Scientist: A phenylalanine sits between two arginines on one helix of our target, a periplasmic heavy metal sensor from Azospirillum.

The target sequence is: MTRTVQRRWPWYLLVASLAGNMLLGGVFAARFFHHPPPPGPEHAVRRFVERASEALPPADSEILRQAFEAERGTLARMGGNMEELQRRLRTAAAAKPFDAEALNQAFETARTTDMELRRQLDAKVIEVLGRMSEEGRRRLVELGPGRPGPRRQP

The starting design, a 67-residue minibinder, is: SYDTYEKFFVLYFLTRLYIFLKANNDDDDDDNDELIEKTKKAIIRLAEDLADDPDNILFVLYILSSL

How do they meet?

Colleague: Every structure and binding outcome here comes from computational prediction, not laboratory measurement. That phenylalanine is the target's F48, and the binder's first helix rests F9, V10 and F13 on it. The helix continues across the target's V125, I126 and L129, with the other two helices making contacts at the edges.

Scientist: For the first step, does E6M/A42T/L61F/Y62V tighten or loosen binding?

Colleague: It loosens it, by prediction. The binder's E6 forms a salt bridge with target R47, which methionine cannot, and its Y62 lies against target L23 and R118. The variant cannot be placed reliably, so no single mutation takes the blame.

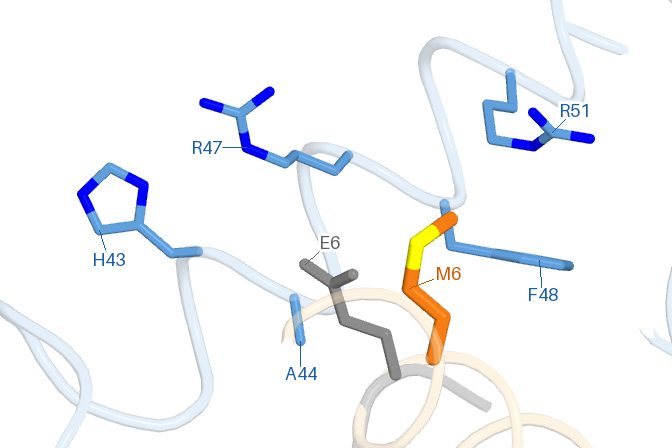
E6M near target R47, F48 and R51, with the old side chain gray, the new one orange and target residues blue. Each close-up shows one of several predicted models, with close polar atoms joined by dashes; the text goes by what most predictions agree on, which may be fewer bonds.

Scientist: Is F20D/D55E better, worse or the same?

Colleague: Worse, in the model. The binder's F20 covers target I126, L129, G130 and R137, while its D55 has no lasting contact. Aspartate probably suits that largely nonpolar patch poorly, though the new binding geometry is uncertain.

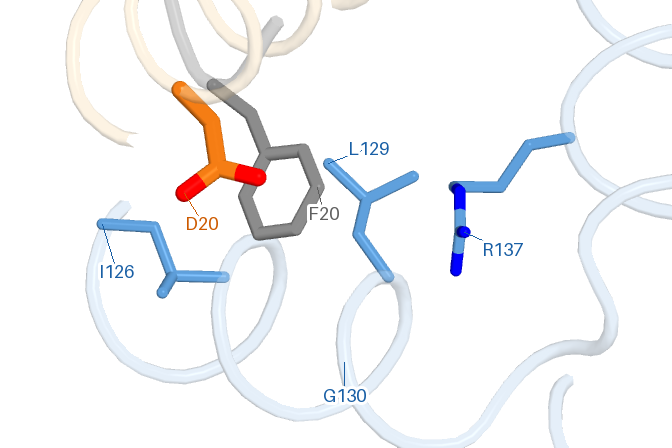
F20D beside target I126, L129, G130 and R137.

Scientist: Does V10Y/F20Y weaken or strengthen binding?

Colleague: It greatly strengthens predicted binding and becomes the working design. The binder's V10 touches only target F48. As the pose adjusts, tyrosine keeps that contact, reaches target L143, G144 and P145, and hydrogen bonds to the backbone of target L140, V141, L143 and G144. The binder's Y20 keeps the old ring's neighbors. The new contacts point toward position 10, but the mutations arrive together.

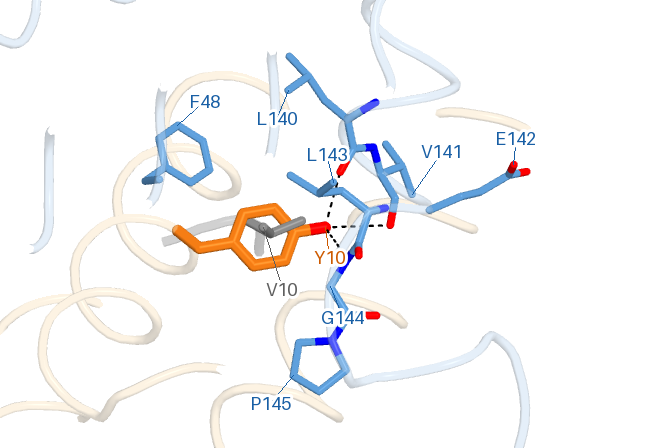
V10Y with target F48 and the stretch from L140 to P145.

Scientist: If F9V/Y12V/Y20H/R45W goes in, what happens to binding?

Colleague: Predicted binding drops sharply, and no dependable pose emerges. The binder gives up F9's ring on target V45 and F48, Y12's hydrogen bonds to target D122, Y20's larger ring, and R45's hydrogen bond to the backbone of target R147. Any of these could matter.

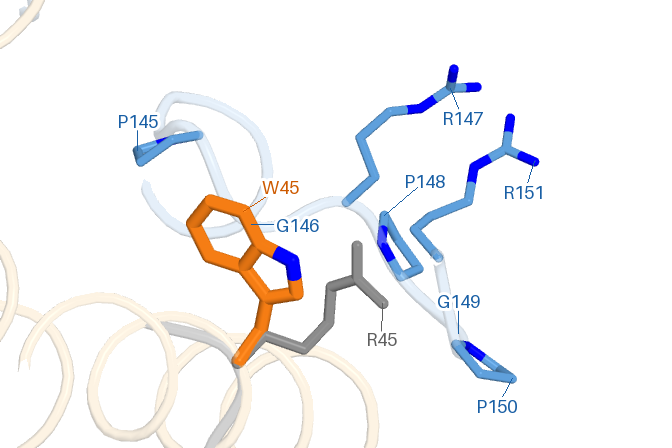
R45W, overlaid on the earlier pose, near target G146, R147 and P148.

Scientist: Suppose F13Y/L17Y/A42V/F59L were present. Would it be a poorer binder?

Colleague: Yes, a far poorer one is predicted. The binder's Y13 keeps most of the old contacts but brings a hydroxyl among target F48, V125, L129 and L140, where burying it may be costly. Its Y17 and V42 both press on target V141, while L59 loses target M82 and L85. The pose moves too, so the cause stays unclear.

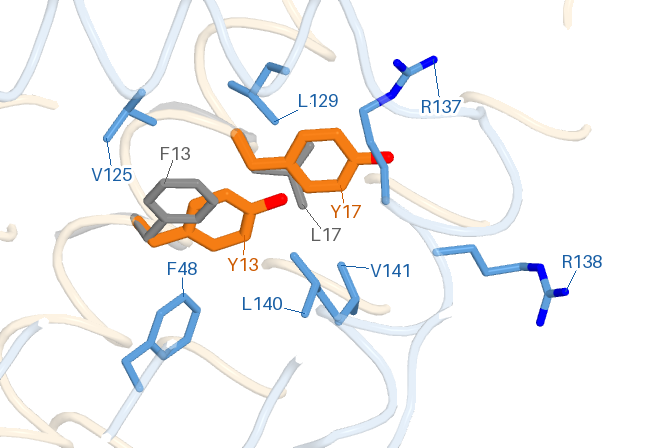
F13Y and L17Y among target F48, V125, L129, R137 and V141.

Scientist: With Y20F/L35I, is binding tightened or loosened?

Colleague: Loosened, by the look of the prediction. The binder's F20 touches the same residues as tyrosine, while its I35 keeps target R138 and V141 but loses R137. Either the missing hydroxyl or isoleucine's different branching could be responsible.

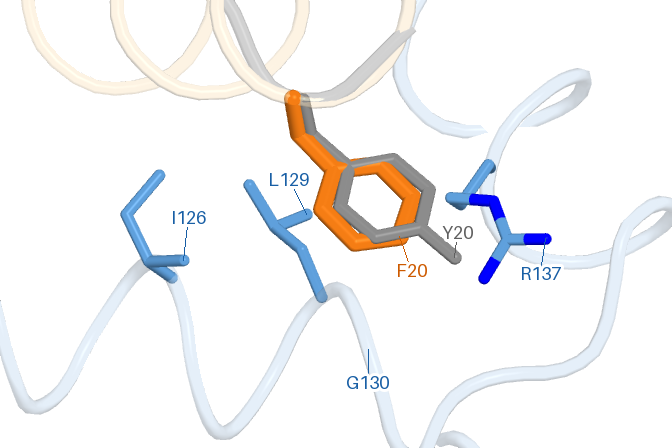
Y20F against target I126, L129, G130 and R137.

Scientist: How does Y12W/R16K compare with the working design?

Colleague: It is predicted to be about the same, so it isn't kept. The binder's W12 trades hydrogen bonds with target D122 for packing on target M78, L121 and V125. Its K16 retains the salt bridge to target D122 without sitting close to the positive R118. Gains and losses may cancel.

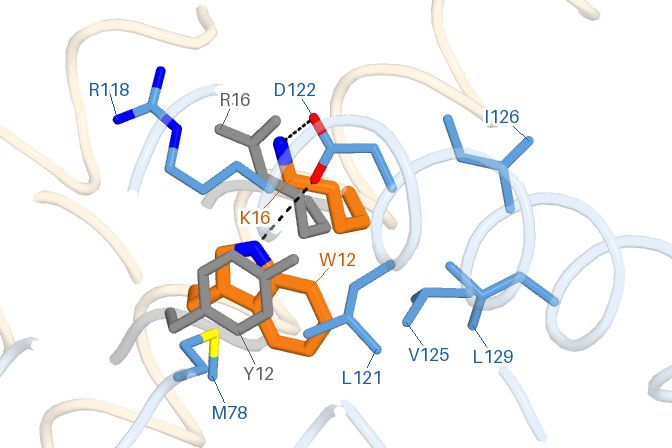
Y12W and R16K near target M78, R118, L121, D122 and V125.

Scientist: Does Y12Q/D31N strengthen binding or weaken it?

Colleague: It weakens it considerably in the model. The binder's Q12 loses target L121 and D122 and only grazes M78 and M82. Its N31 merely brushes target E134 and R138, where aspartate has no regular partner. Taken with the tryptophan result, this suggests position 12 needs a large ring.

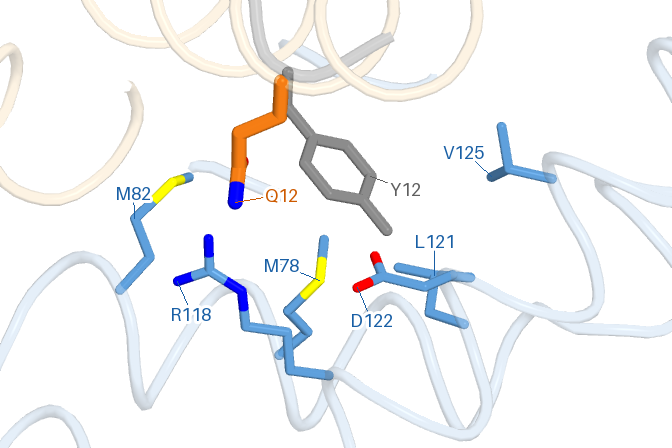
Y12Q near target M78, M82, L121 and D122.

Scientist: What happens to binding with Y5Q/L14A?

Colleague: Expected binding decreases steeply. The binder's Y5 rests on target P41, M82 and E83, whereas glutamine only skims G40, P41 and A44. Alanine at 14 loses leucine's light touch on target L140 and V141. Both mutations remove nonpolar surface, which plausibly explains the drop.

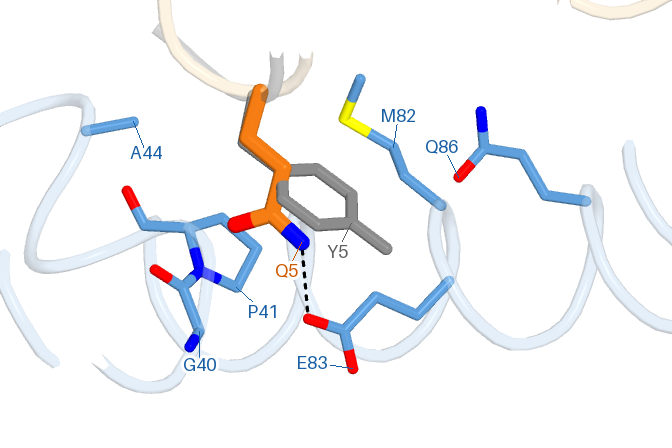
Y5Q near target P41, A44, M82 and E83.

Scientist: Would E6R/F8Q/R16H/S66A make it a poorer binder?

Colleague: Yes, much poorer, according to the model. At binder position 6, a salt bridge to target R51 becomes a meeting of positive charges, probably unfavorable despite a new hydrogen bond to target P145's backbone. The binder's Q8 loses target M82 and Q86, its H16 keeps a hydrogen bond but no salt bridge to target D122, and its A66 cannot hydrogen bond to target R118. The pose also shifts.

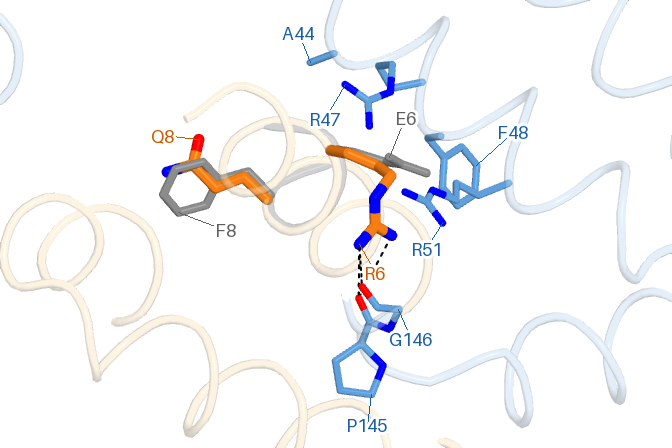
E6R and F8Q, with target R47, F48, R51 and P145.

Scientist: Does Y20P/D55E leave binding tighter or looser?

Colleague: Much looser, as computed, with no trustworthy pose. Proline removes the binder's ring from target I126 and L129 and is likely to disrupt the first helix. The binder's D55 now pairs with target R90, but glutamate keeps the charge, so proline is the stronger suspect.

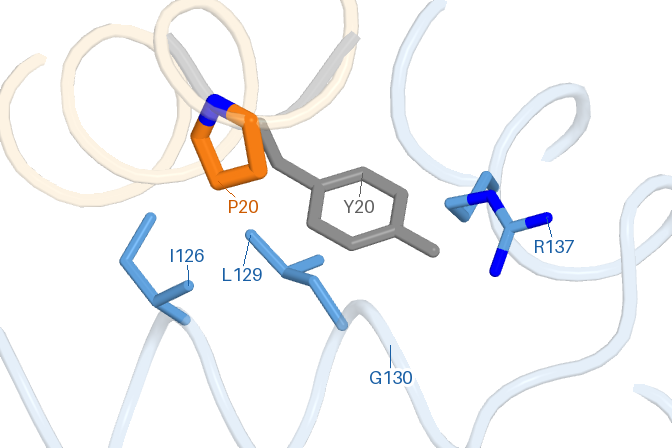
Y20P, overlaid on the earlier pose, beside target I126, L129, G130 and R137.

Scientist: Is F13I/F59N better, worse or the same?

Colleague: About the same by prediction, and the working design stands. In a shifted pose, the binder's I13 keeps target F48 and V125 but loses L64, L129 and L140, and its N59 leaves target M82 and L85. The contacts don't explain why this costs so little, but neither ring seems essential.

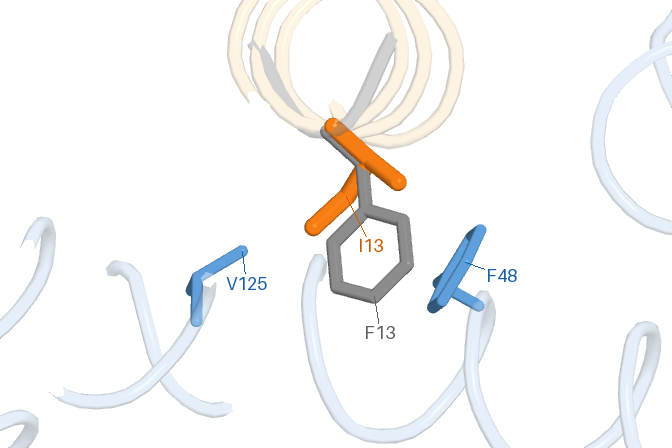
F13I with target F48 and V125.

Scientist: Does Y20S/R45E weaken or strengthen binding?

Colleague: It weakens modelled binding substantially. The binder's S20 loses touch with the patch around target I126 and L129, presumably because it is too small. Its E45 touches target P145, giving up arginine's packing on target G146 and R147 and the backbone hydrogen bond there.

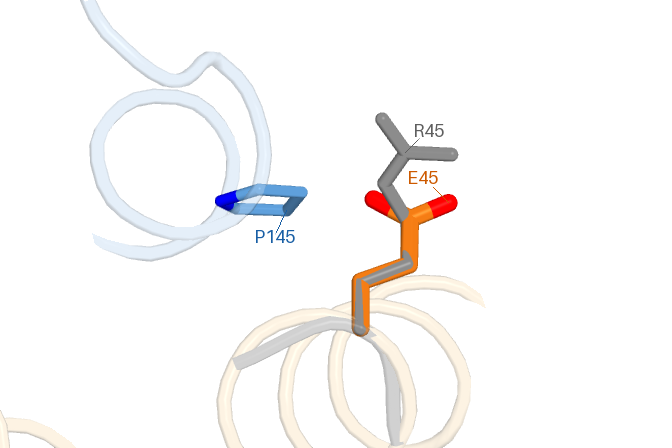
R45E beside target P145.

Scientist: If we introduce E6D/D55K, what happens?

Colleague: Predicted binding falls a long way. The binder's shorter D6 forms salt bridges with target R47 and R51 but no longer touches F48. Its K55 reverses a charge and loses the bridge to target R90, and the pose moves. A negative charge at 6 is apparently not enough to protect the interface.

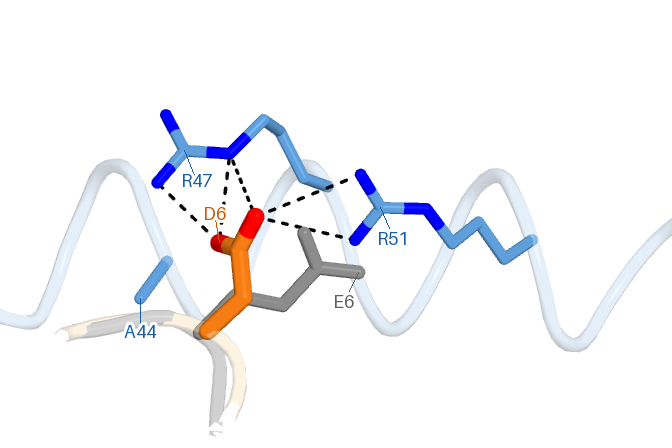
E6D with target A44, R47 and R51.

Scientist: Suppose Y20I/L21Y were present. Would binding be poorer?

Colleague: Yes, far poorer in the prediction. The binder's I20 touches target V125, I126 and L129 but loses G130 and R137, and its Y21 makes only glancing contacts. The pose shifts, and the binder's Y12 loses its hydrogen bonds to target D122. Being nonpolar may not suffice at 20 without a ring's reach.

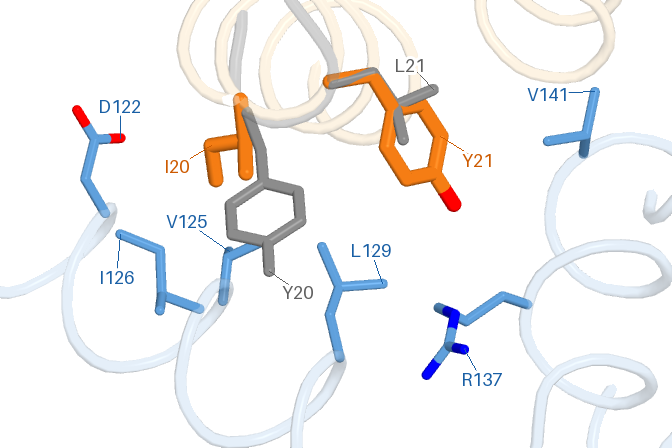
Y20I and L21Y near target V125, I126, L129, R137 and V141.

Scientist: With Y2W/R16M, is binding tightened or loosened?

Colleague: Tightened, the model indicates, and this becomes the working design. The binder's W2 gives up a backbone hydrogen bond but spreads over target F48 and L143 as well as R51, G144 and P145. Its M16 loses the salt bridge to target D122, adds packing on I126, and removes a positive charge near target R118. Broader packing and less repulsion could both contribute.

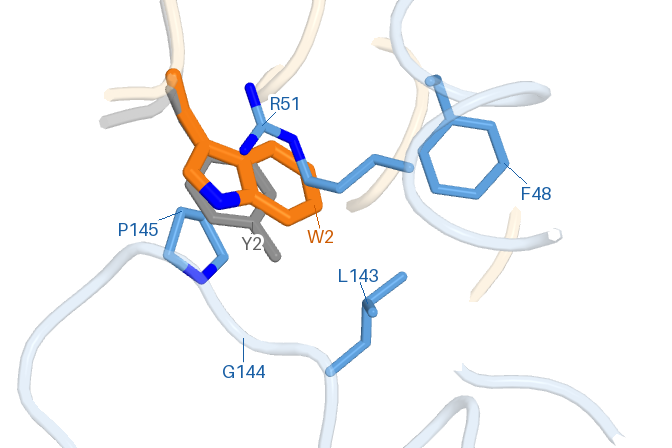
Y2W among target F48, R51, L143, G144 and P145.

Scientist: Is K38R/L58D better than that, worse or the same?

Colleague: Worse, as modelled. The binder's R38 gains a salt bridge to target E142 but sits near the positive R138. Its D58 loses leucine's packing on target L89 and L103 and finds no replacement partner as the pose shifts, which may outweigh the new bridge.

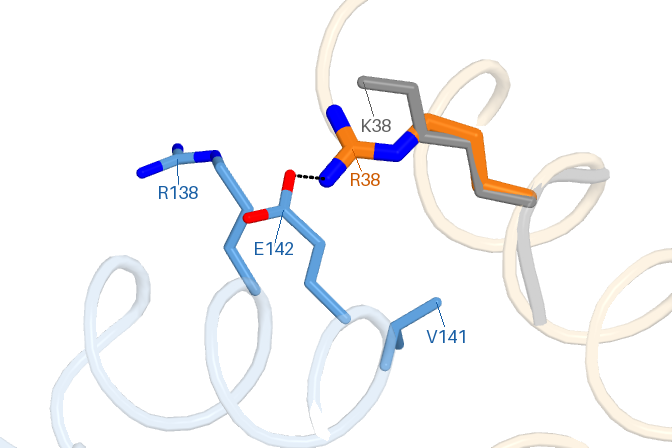
K38R near target R138, V141 and E142.

Scientist: Does F13M/K38R/L58D/F59E weaken or strengthen binding?

Colleague: It strengthens predicted binding, and all four mutations are kept. The binder's M13 holds target F48 and V125, fewer neighbors than the ring has, and its R38 again pairs with target E142. In a shifted pose, its third helix finds new partners: D58 lies against target A30 and R31 and hydrogen bonds to H34, while E59 forms a salt bridge with target R31. Adding F13M/F59E thus turns the previous loss into a gain, perhaps by giving that acidic pair a basic surface to face, though the two additions aren't separated.

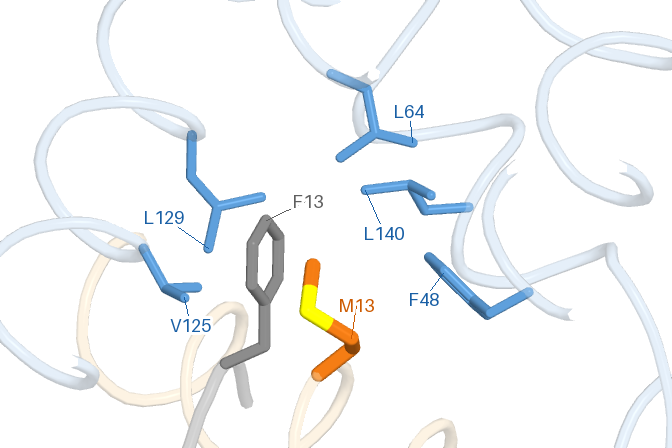
F13M among target F48, L64, V125, L129 and L140.

Scientist: Which design comes out best overall?

Colleague: That one, carrying Y2W/V10Y/F13M/R16M/F20Y/K38R/L58D/F59E. It is predicted to bind far better than the start, with a confidently modelled interface.

Its sequence is: SWDTYEKFFYLYMLTMLYIYLKANNDDDDDDNDELIERTKKAIIRLAEDLADDPDNIDEVLYILSSL

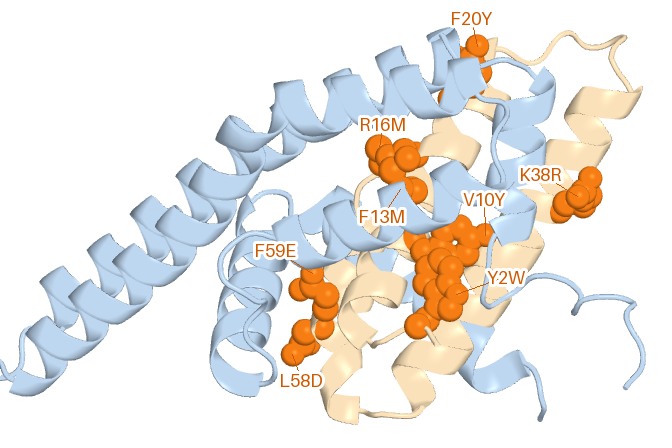
The final complex, with the target pale blue, the binder pale orange and side chains that differ from the start as orange spheres.

Scientist: So what does this target want from a binder?

Colleague: The predictions favor a first helix rich in aromatic side chains. Binder W2, F9 and Y10 surround target F48, with Y10 also hydrogen bonding to the target backbone around L140 to L143. Large rings suit binder position 12, beside target L121 and D122, and position 20, over target I126 and L129, with tyrosine retained at both. Between them, methionines at 13 and 16 cover target V125, and position 13 needs no ring.

Around that core, the predictions favor complementary charges: binder E6 toward target R47 and R51, binder R38 toward target E142, and binder D58 with E59 toward target R31 and H34. They argue against small, charged or helix-breaking residues at binder position 20, glutamine at 5 or 12, a positive charge at 6, and aspartate at 58 without a partner. These preferences all come from combined mutations, so each remains an inference.